# Mutating an antibody against a KTSC domain-containing protein

The target is a KTSC domain-containing protein from Gammaproteobacteria.

Target sequence: MTKYRNLNGNSSVAGYEITPYHIDIVFNDNSLYRYDYGVTGQSHVETMKSLALRGWGLCSYIQRFVKKKYAAKSKYLSI

Starting antibody Fv, numbered sequentially along each chain: VH: EVQLVESGGGLVQPGGSLRLSCAASGFTLDDYFMHWVRQAPGKGLEWVAEFFLLIGNAYYADSVKGRFTISADTSKNTAYLQMNSLRAEDTAVYYCAREHYDPATGQLHYFVDYWGQGTLVTVSS VL: DIQMTQSPSSLSASVGDRVTITCRASQSILHYLAWYQQKPGKAPKLLIYSTSILHSGVPSRFSGSRSGTDFTLTISSLQPEDFATYYCQQLLASPFTFGQGTKVEIK

Predicted starting complex, target first:
């Protein structure tokens, strides 16, 4: 899991993991969400990958466009 | 045809303000990551800011953070760079530029492919 | 921030020469590197993106390559119209920094 840089300082996203067809997002409450090409859509997933790498705007994008469009939700275990 | 046209440059005193415009045609500004890049006379390219109007967010270089603000009028397909508290080192040609979308890979952006002609800002006593 | 160190700062070459310009990243940027050409009084133009992919309409004498964090722009046979300044830019992570530029002068 890669730490999200949070360059604007106000994001609840803690980390992410990029794969060819998904992006996984961990929030500060340790919730884990999977966004994939099938459920979320390729355009959204690719935009989210770019925002994750840039380090800004990812939470705003999620809330605005993909809040209910995750493929899976679980708990991130940081042991 | 994709075009970007900057305007609003001019001569301004230190401490003054200026608003630059970036008018786009041939594409919708909202859909693209956009950049402001500047070039002081005889110097290299310096990245100033990026913005993504779809989410209303921007990120600024440390040298301009707190002094420069991006806004837009989406009905005119135009972005603005409000420059406050201008300094001599802000003297430059200012470009707006678009990040490319690659339809072969489905990726939305990863390089700058279209540039405006630039607008000159001169900050001088 | 990722620093991009470009060399040489300038060079002079003859028409037909092979020219090599290098850009080094201060940390890994994977393949997220673009090359731009800028002629005096004009906006930059994209030459190469993703390290090695030629932009549409760019002559095949231009090529790009990577070894680790070292990136190279090559002009295989310099033409009179290649007089310009060349810049690299990393596009992995904000801020998207440029190299300081390489001025190519032709006799």
């Amino acid at each position: 899991m890669t730490k999200y840089r949070n360059l604007n300082g106000n994001s609840s996203v803690a980390g992410y993991e990029i794969t060819p067809y998904h992006i996984d997002i961990v929030f500060n409450d340790n919730s884990l969400y999977r966004y994939d090409y099938g459920v979320t859509g390729q355009s959204h997933v690719e935009t989210m990958k770019s925002l994750a790498l840039r380090g800004w705007g990812l939470c705003s994008y999620i809330q605005r466009f993909v809040k209910k469009k995750y493929a899976a939700k679980s708990k991130y275990l940081s042991i | 045809e994709v075009q970007l046209v900057e305007s609003g440059g001019g001569l301004v005193q230190p401490g003054g303000s200026l608003r630059l415009s970036c008018a786009a045609s041939g594409f919708t500004l909202d859909d693209y990551f956009m950049h402001w890049v500047r070039q002081a006379p005889g110097k290299g390219l310096e990245w100033v800011a990026e913005f993504f109007l779809l989410i209303g967010n921007a990120y600024y270089a440390d040298s301009v953070k707190g002094r420069f603000t991006i806004s837009a009028d989406t009905s005119k397909n135009t972005a603005y760079l409000q420059m406050n508290s201008l300094r001599a080192e802000d003297t430059a040609v200012y470009y707006c530029a678009r990040e490319h979308y690659d339809p072969a890979t489905g990726q939305l952006h990863y390089f700058v492919d279209y540039w405006g002609q630039g607008t000159l800002v001169t900050v001088s006593s | 921030d990722i620093q991009m160190t470009q060399s040489p700062s300038s060079l002079s070459a003859s028409v037909g020469d092979r020219v090599t310009i290098t850009c080094r990243a201060s940390q890994s940027i994977l393949h997220y590197l673009a090359w731009y050409q800028q002629k005096p009084g004009k906006a930059p133009k994209l030459l190469i993106y993703s390290t090695s992919i030629l932009h549409s309409g760019v002559p095949s004498r231009f090529s790009g390559s990577r070894s680790g964090t070292d990136f190279t722009l090559t002009i295989s046979s310099l033409q009179p119209e290649d007089f310009a300044t060349y810049y690299c830019q990393q596009l992995l992570a904000s801020p998207f920094t440029f190299g300081q530029g390489t001025k190519v002068e032709i006799k």

All structures and changes in binding described here are computed predictions, unconfirmed by measurement.

## Heavy L54->K, heavy Y101->K and light L92->Y

Heavy L54 rests on target F65 and makes a backbone hydrogen bond to target R64. Heavy Y101 has no lasting contact, and light L92 lies against target L53. What happens when all three change?

Prediction: The mutant is expected to be a stronger binder and becomes the best design so far. Heavy K54 still meets F65, the bond to R64 shifts to heavy I55, heavy K101 makes no lasting contact, and light Y92 only grazes L53. These contacts neither explain the gain nor single out a mutation.

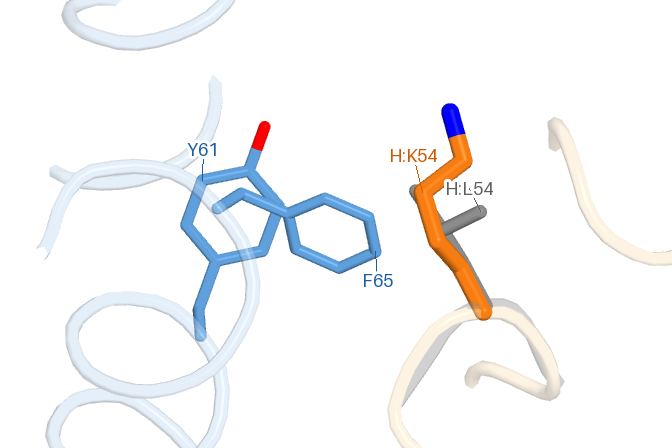
Heavy L54->K near target Y61 and F65, with the old side chain gray, the new one orange and target residues blue. Only one of the repeated predictions is pictured each time, with dashes for its possible hydrogen bonds; some don't hold up in repeat predictions, and the text doesn't count them.

## Heavy F52->S and light Y92->L

Heavy F52 sits against target T47, W56 and Y61, while light Y92 brushes target L53. How does the design fare with serine at the first site and leucine back at the second?

Prediction: It is expected to be a much weaker binder. Light L92 regains close contact with L53, but heavy S52 scarcely reaches W56, and heavy I55 loses target G57, S60 and F65. The missing ring is the likelier cause, since serine cannot fill the space among the target's aromatics.

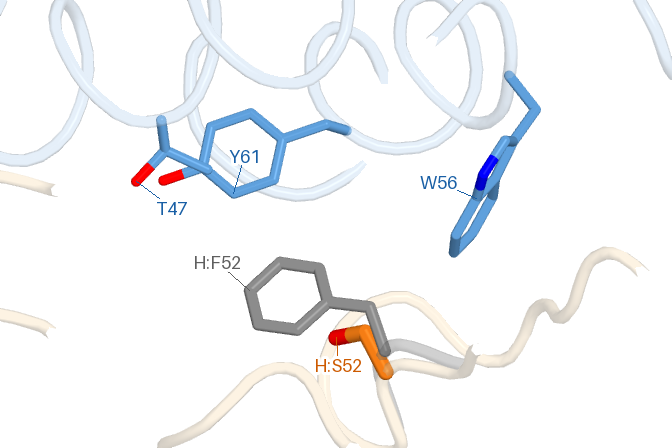
Heavy F52->S with target T47, W56 and Y61.

## Heavy I55->L and heavy Y59->L

Heavy I55 touches target G57, S60, Y61 and F65, and its backbone bonds to R64. Heavy Y59 covers target L7 and W56. Can leucine stand in for both?

Prediction: The predicted effect is negative. Heavy L59 keeps its partners, but heavy L55 loses F65 and the bond to R64. Leucine's different branching may fit less well at 55, or the ring may be missed at 59.

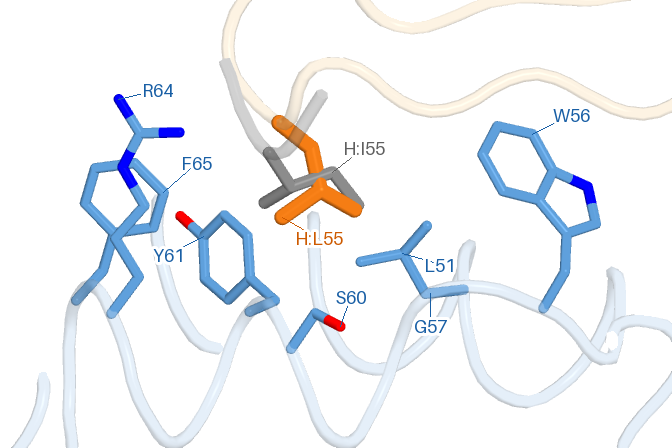
Heavy I55->L with target L51, W56, G57, S60, Y61, R64 and F65.

## Heavy A58->G

Heavy A58 hydrogen bonds through its backbone to target N8. Does its methyl group matter?

Prediction: Binding is expected to stay about the same, and the mutation is not kept. The bond survives, as glycine offers the same backbone groups, and heavy N57 also bonds to N8.

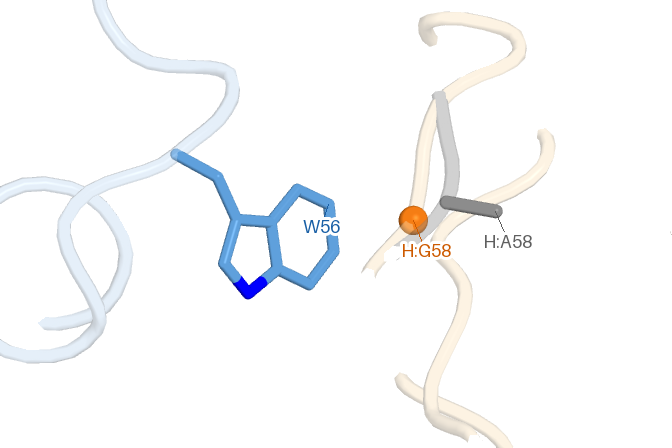
Heavy A58->G beside target W56.

## Heavy F33->I, heavy G56->L and heavy Y59->I

Heavy F33 contacts target S50, L51, R54 and W56. Heavy G56 skims target R64, and heavy Y59 lies on target L7 and W56. What do branched aliphatic side chains do here?

Prediction: The predicted effect is strongly negative. Heavy I33 retains only R54, the other two positions keep their contacts, and heavy I55 loses its bond to R64. Isoleucine probably covers too little surface at 33, although replacing the glycine could also strain its loop.

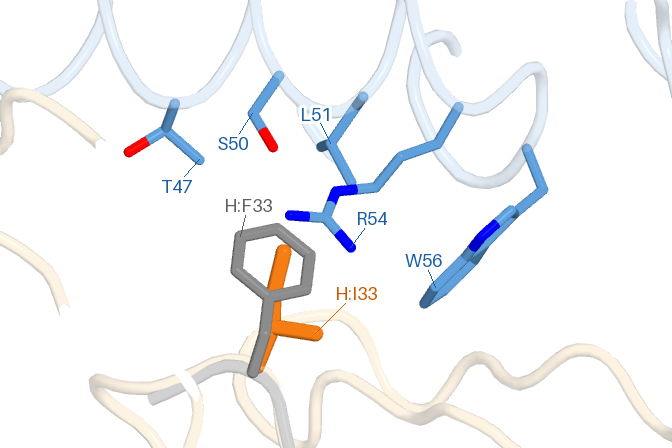
Heavy F33->I with target T47, S50, L51, R54 and W56.

## Heavy F33->Q and heavy I55->L

Heavy F33 spans target S50, L51, R54 and W56, and heavy I55 lies along target G57, S60, Y61, R64 and F65. What follows from pairing a polar amide with a leucine?

Prediction: This mutant is expected to be a far weaker binder. The modelled complex is too uncertain to assign contacts. Leucine at 55 appeared earlier with a milder loss, which casts suspicion on the glutamine without isolating it.

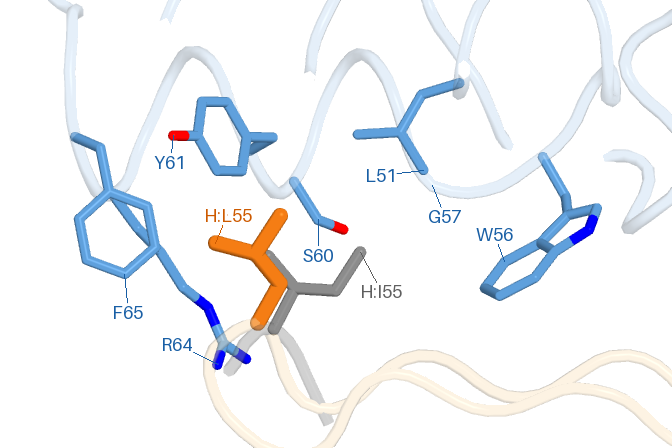
Heavy I55->L, with the mutant overlaid on the earlier design's pose, beside target L51, W56, G57, S60, Y61, R64 and F65.

## Heavy N57->E

Heavy N57 leans on target W56. What does a longer, negatively charged side chain do?

Prediction: The predicted effect is positive, and this mutant is now the best design so far. Heavy E57 stays on W56 and adds a hydrogen bond to target S60, plausibly because its carboxylate reaches farther. Elsewhere, heavy F33 gains target T47 and heavy Y110 gains target S50, while heavy I55 loses target F65.

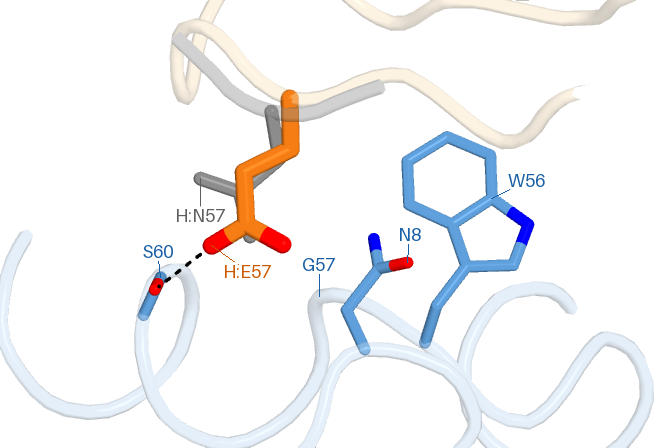
Heavy N57->E with target N8, W56, G57 and S60.

## Heavy F33->D, heavy G106->E and light Y92->F

Heavy F33 now touches target T47, S50, L51, R54 and W56. Heavy G106 grazes target S43 and E46, and light Y92 rests on target L53. What comes of adding two acids and removing a hydroxyl?

Prediction: A much weaker binder is expected. Heavy D33 forms a salt bridge with R54, heavy E106 brushes E46, and light F92 keeps L53. The antibody shifts, however: heavy E50 loses its hydrogen bond to W56, and heavy F52 leaves T47 and W56. A salt bridge seems a poor substitute for the ring's packing, and an acid near E46 may add repulsion.

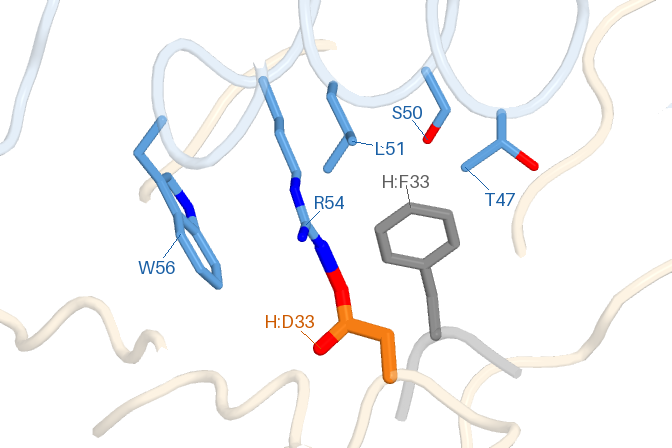
Heavy F33->D with target T47, S50, L51, R54 and W56.

## Heavy T105->G

Heavy T105, in CDR-H3, makes only glancing contact with target Q42 and S43. What if its side chain goes?

Prediction: The mutant is expected to be a weaker binder. Heavy G105 has no lasting contact, and its neighbours rearrange. Heavy K101 picks up target E46 and T47, and heavy L108 meets target K49, but heavy Q107 loses E46 and heavy Y110 loses target S50. Threonine may help hold a loop shape that flexible glycine lets go.

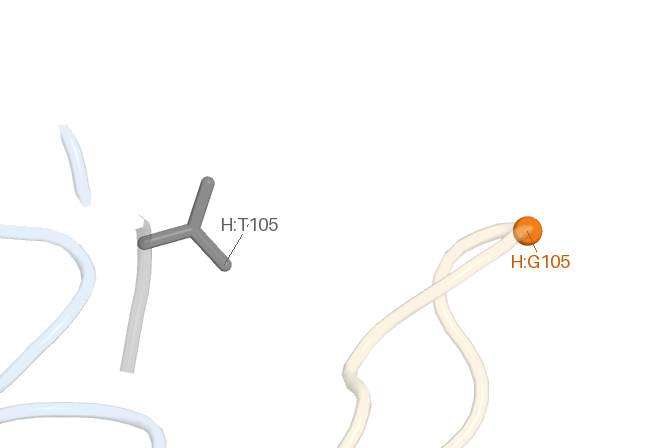
Heavy T105->G, with the old binder overlaid on the new pose and no target residue near enough to draw.

## Heavy F33->I, heavy K54->P and heavy Q107->L

Heavy F33 covers target T47, S50, L51, R54 and W56. Heavy K54 meets target F65 and makes a backbone bond to R64, while heavy Q107 hydrogen bonds to target Q42 and E46. How does this aliphatic trio fare?

Prediction: The predicted effect is negative. Heavy P54 preserves its contacts, but heavy I33 again holds only R54, and heavy L107 touches E46 with no side-chain group able to hydrogen bond. Either loss could contribute.

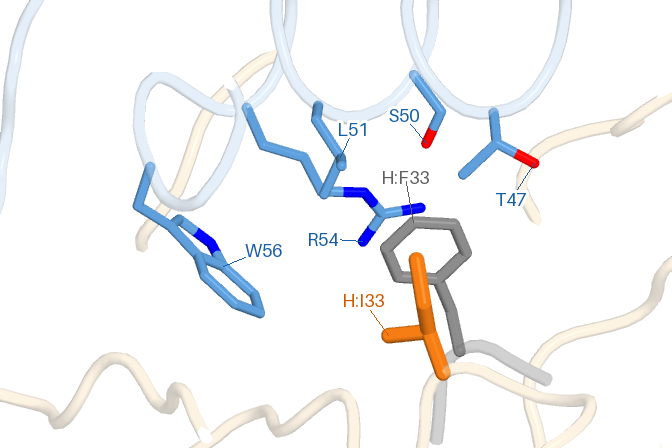
Heavy F33->I with target T47, S50, L51, R54 and W56.

## Light Y92->K and light F96->W

Light Y92 sits on target L53, and light F96 on target R54. What do a charge at one site and a larger ring at the other bring?

Prediction: The predicted effect is roughly neutral, so neither mutation is carried forward. Light K92 leaves L53, while light W96 stays on R54. Heavy Q107 loses target E46, and heavy T105 gains target Q42. Both light positions may be tolerant, or their effects may cancel.

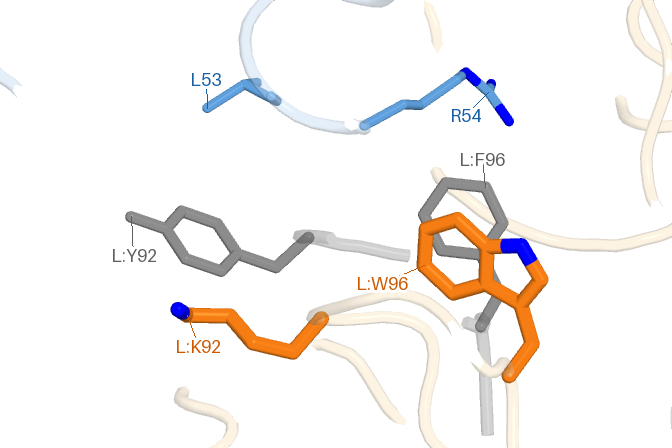
Light F96->W and Y92->K with target L53 and R54.

## Heavy A58->G alongside heavy E57

Heavy A58 still bonds through its backbone to target N8. How does glycine behave now that its neighbour is glutamate?

Prediction: Little change in binding is expected, and alanine stays. The bond persists, again suggesting that the backbone does the work.

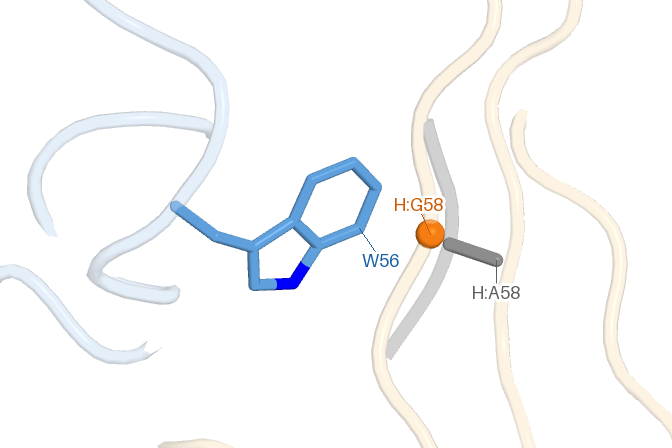
Heavy A58->G beside target W56.

## Heavy Y59->K

Heavy Y59 lies across target L7 and W56. Can lysine's long chain and charged tip take its place?

Prediction: This mutant is expected to be a far weaker binder. Heavy K59 touches both residues and even adds a hydrogen bond to target N8. Farther away, heavy F33, Q107 and Y110 lose interactions with target T47, E46 and S50, respectively. A flat ring probably covers this greasy patch better than a flexible, charged chain, consistent with the losses in mutants carrying leucine or isoleucine here.

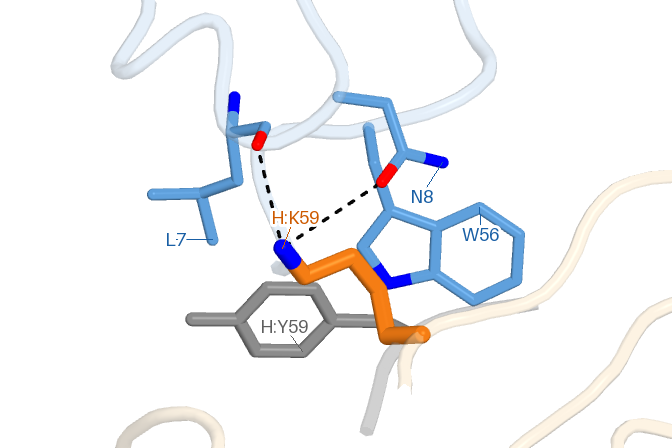
Heavy Y59->K with target L7, N8 and W56.

## Heavy P103->A

Heavy P103, in CDR-H3, has no lasting contact with the target. What does removing its ring do?

Prediction: The predicted effect is about neutral, and proline is retained. Heavy A103 also stays clear of the target, and heavy I55 regains target F65. The loop apparently does not depend on proline's rigidity here.

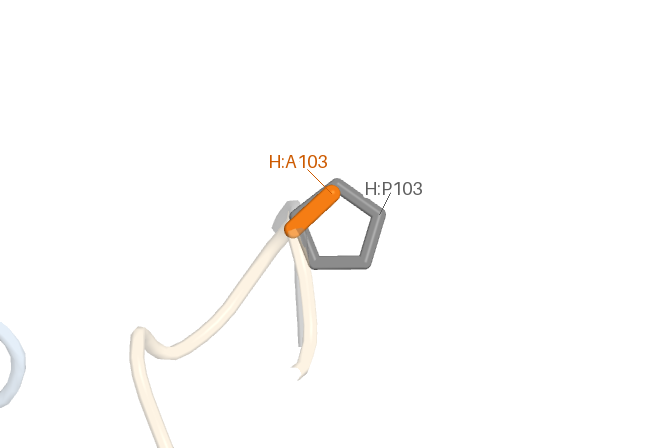
Heavy P103->A, with no target residue near enough to draw.

## Heavy D30->S and heavy V112->L

Neither heavy D30, in CDR-H1, nor heavy V112, in CDR-H3, keeps a contact with the target. What happens when both change?

Prediction: The mutant is expected to be a stronger binder and becomes the best design so far. Neither new residue engages the target, but heavy T105 gains a backbone hydrogen bond to target Q42, and heavy H109 bonds to and rests on target S50. Heavy Q107 gives up its bond to target E46, and heavy Y110 leaves S50. The benefit is probably indirect, through a resettled CDR-H3, and cannot be assigned to either mutation.

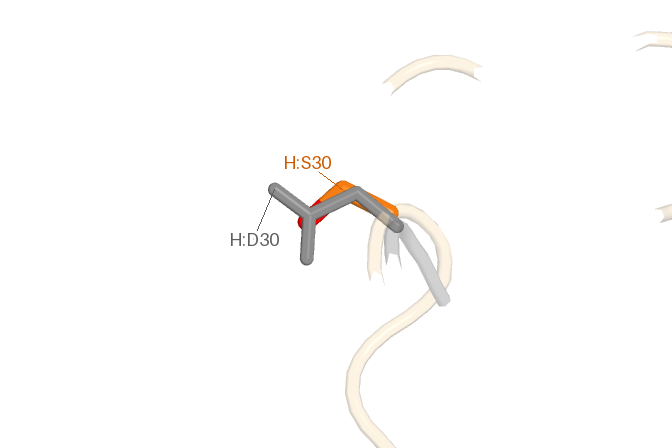
Heavy D30->S, with no target residue near enough to draw.

## The resulting design

The best design overall carries heavy D30->S, L54->K, N57->E, Y101->K and V112->L, plus light L92->Y. It is expected to be a much stronger binder than the start, and its interface is modelled with confidence.

Final sequence: VH: EVQLVESGGGLVQPGGSLRLSCAASGFTLSDYFMHWVRQAPGKGLEWVAEFFLKIGEAYYADSVKGRFTISADTSKNTAYLQMNSLRAEDTAVYYCAREHKDPATGQLHYFLDYWGQGTLVTVSS VL: DIQMTQSPSSLSASVGDRVTITCRASQSILHYLAWYQQKPGKAPKLLIYSTSILHSGVPSRFSGSRSGTDFTLTISSLQPEDFATYYCQQLYASPFTFGQGTKVEIK

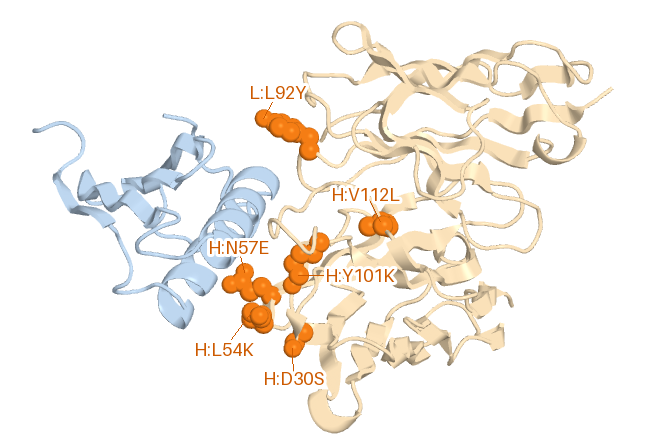
The whole final complex, with the target pale blue, the binder pale orange and side chains that differ from the start as orange spheres.

## What this target wants from a binder

The predictions favor aromatic rings around target W56: heavy F33, F52 and Y59. Every mutant replacing one is predicted to bind more weakly, though only position 59 is tested alone. Nearby, they favor isoleucine at heavy 55, against target Y61, and glutamate at heavy 57, bonding to target S60.

Target R54 is held by salt bridges from heavy E50 and E99, neither of which is varied, and by a ring at light 96. Light S94 hydrogen bonds to target R5 and W56. Along the target's helix from Q42 to R54, the modelled interface uses polar heavy T105, Q107 and H109. Heavy 58 and 103 accept the smaller residues tried, and light 92 appears flexible in its demands.

The predictions argue against glycine at heavy 105, and against trading the rings around target W56 for small, aliphatic or charged side chains, even when the swap offers a new hydrogen bond or salt bridge.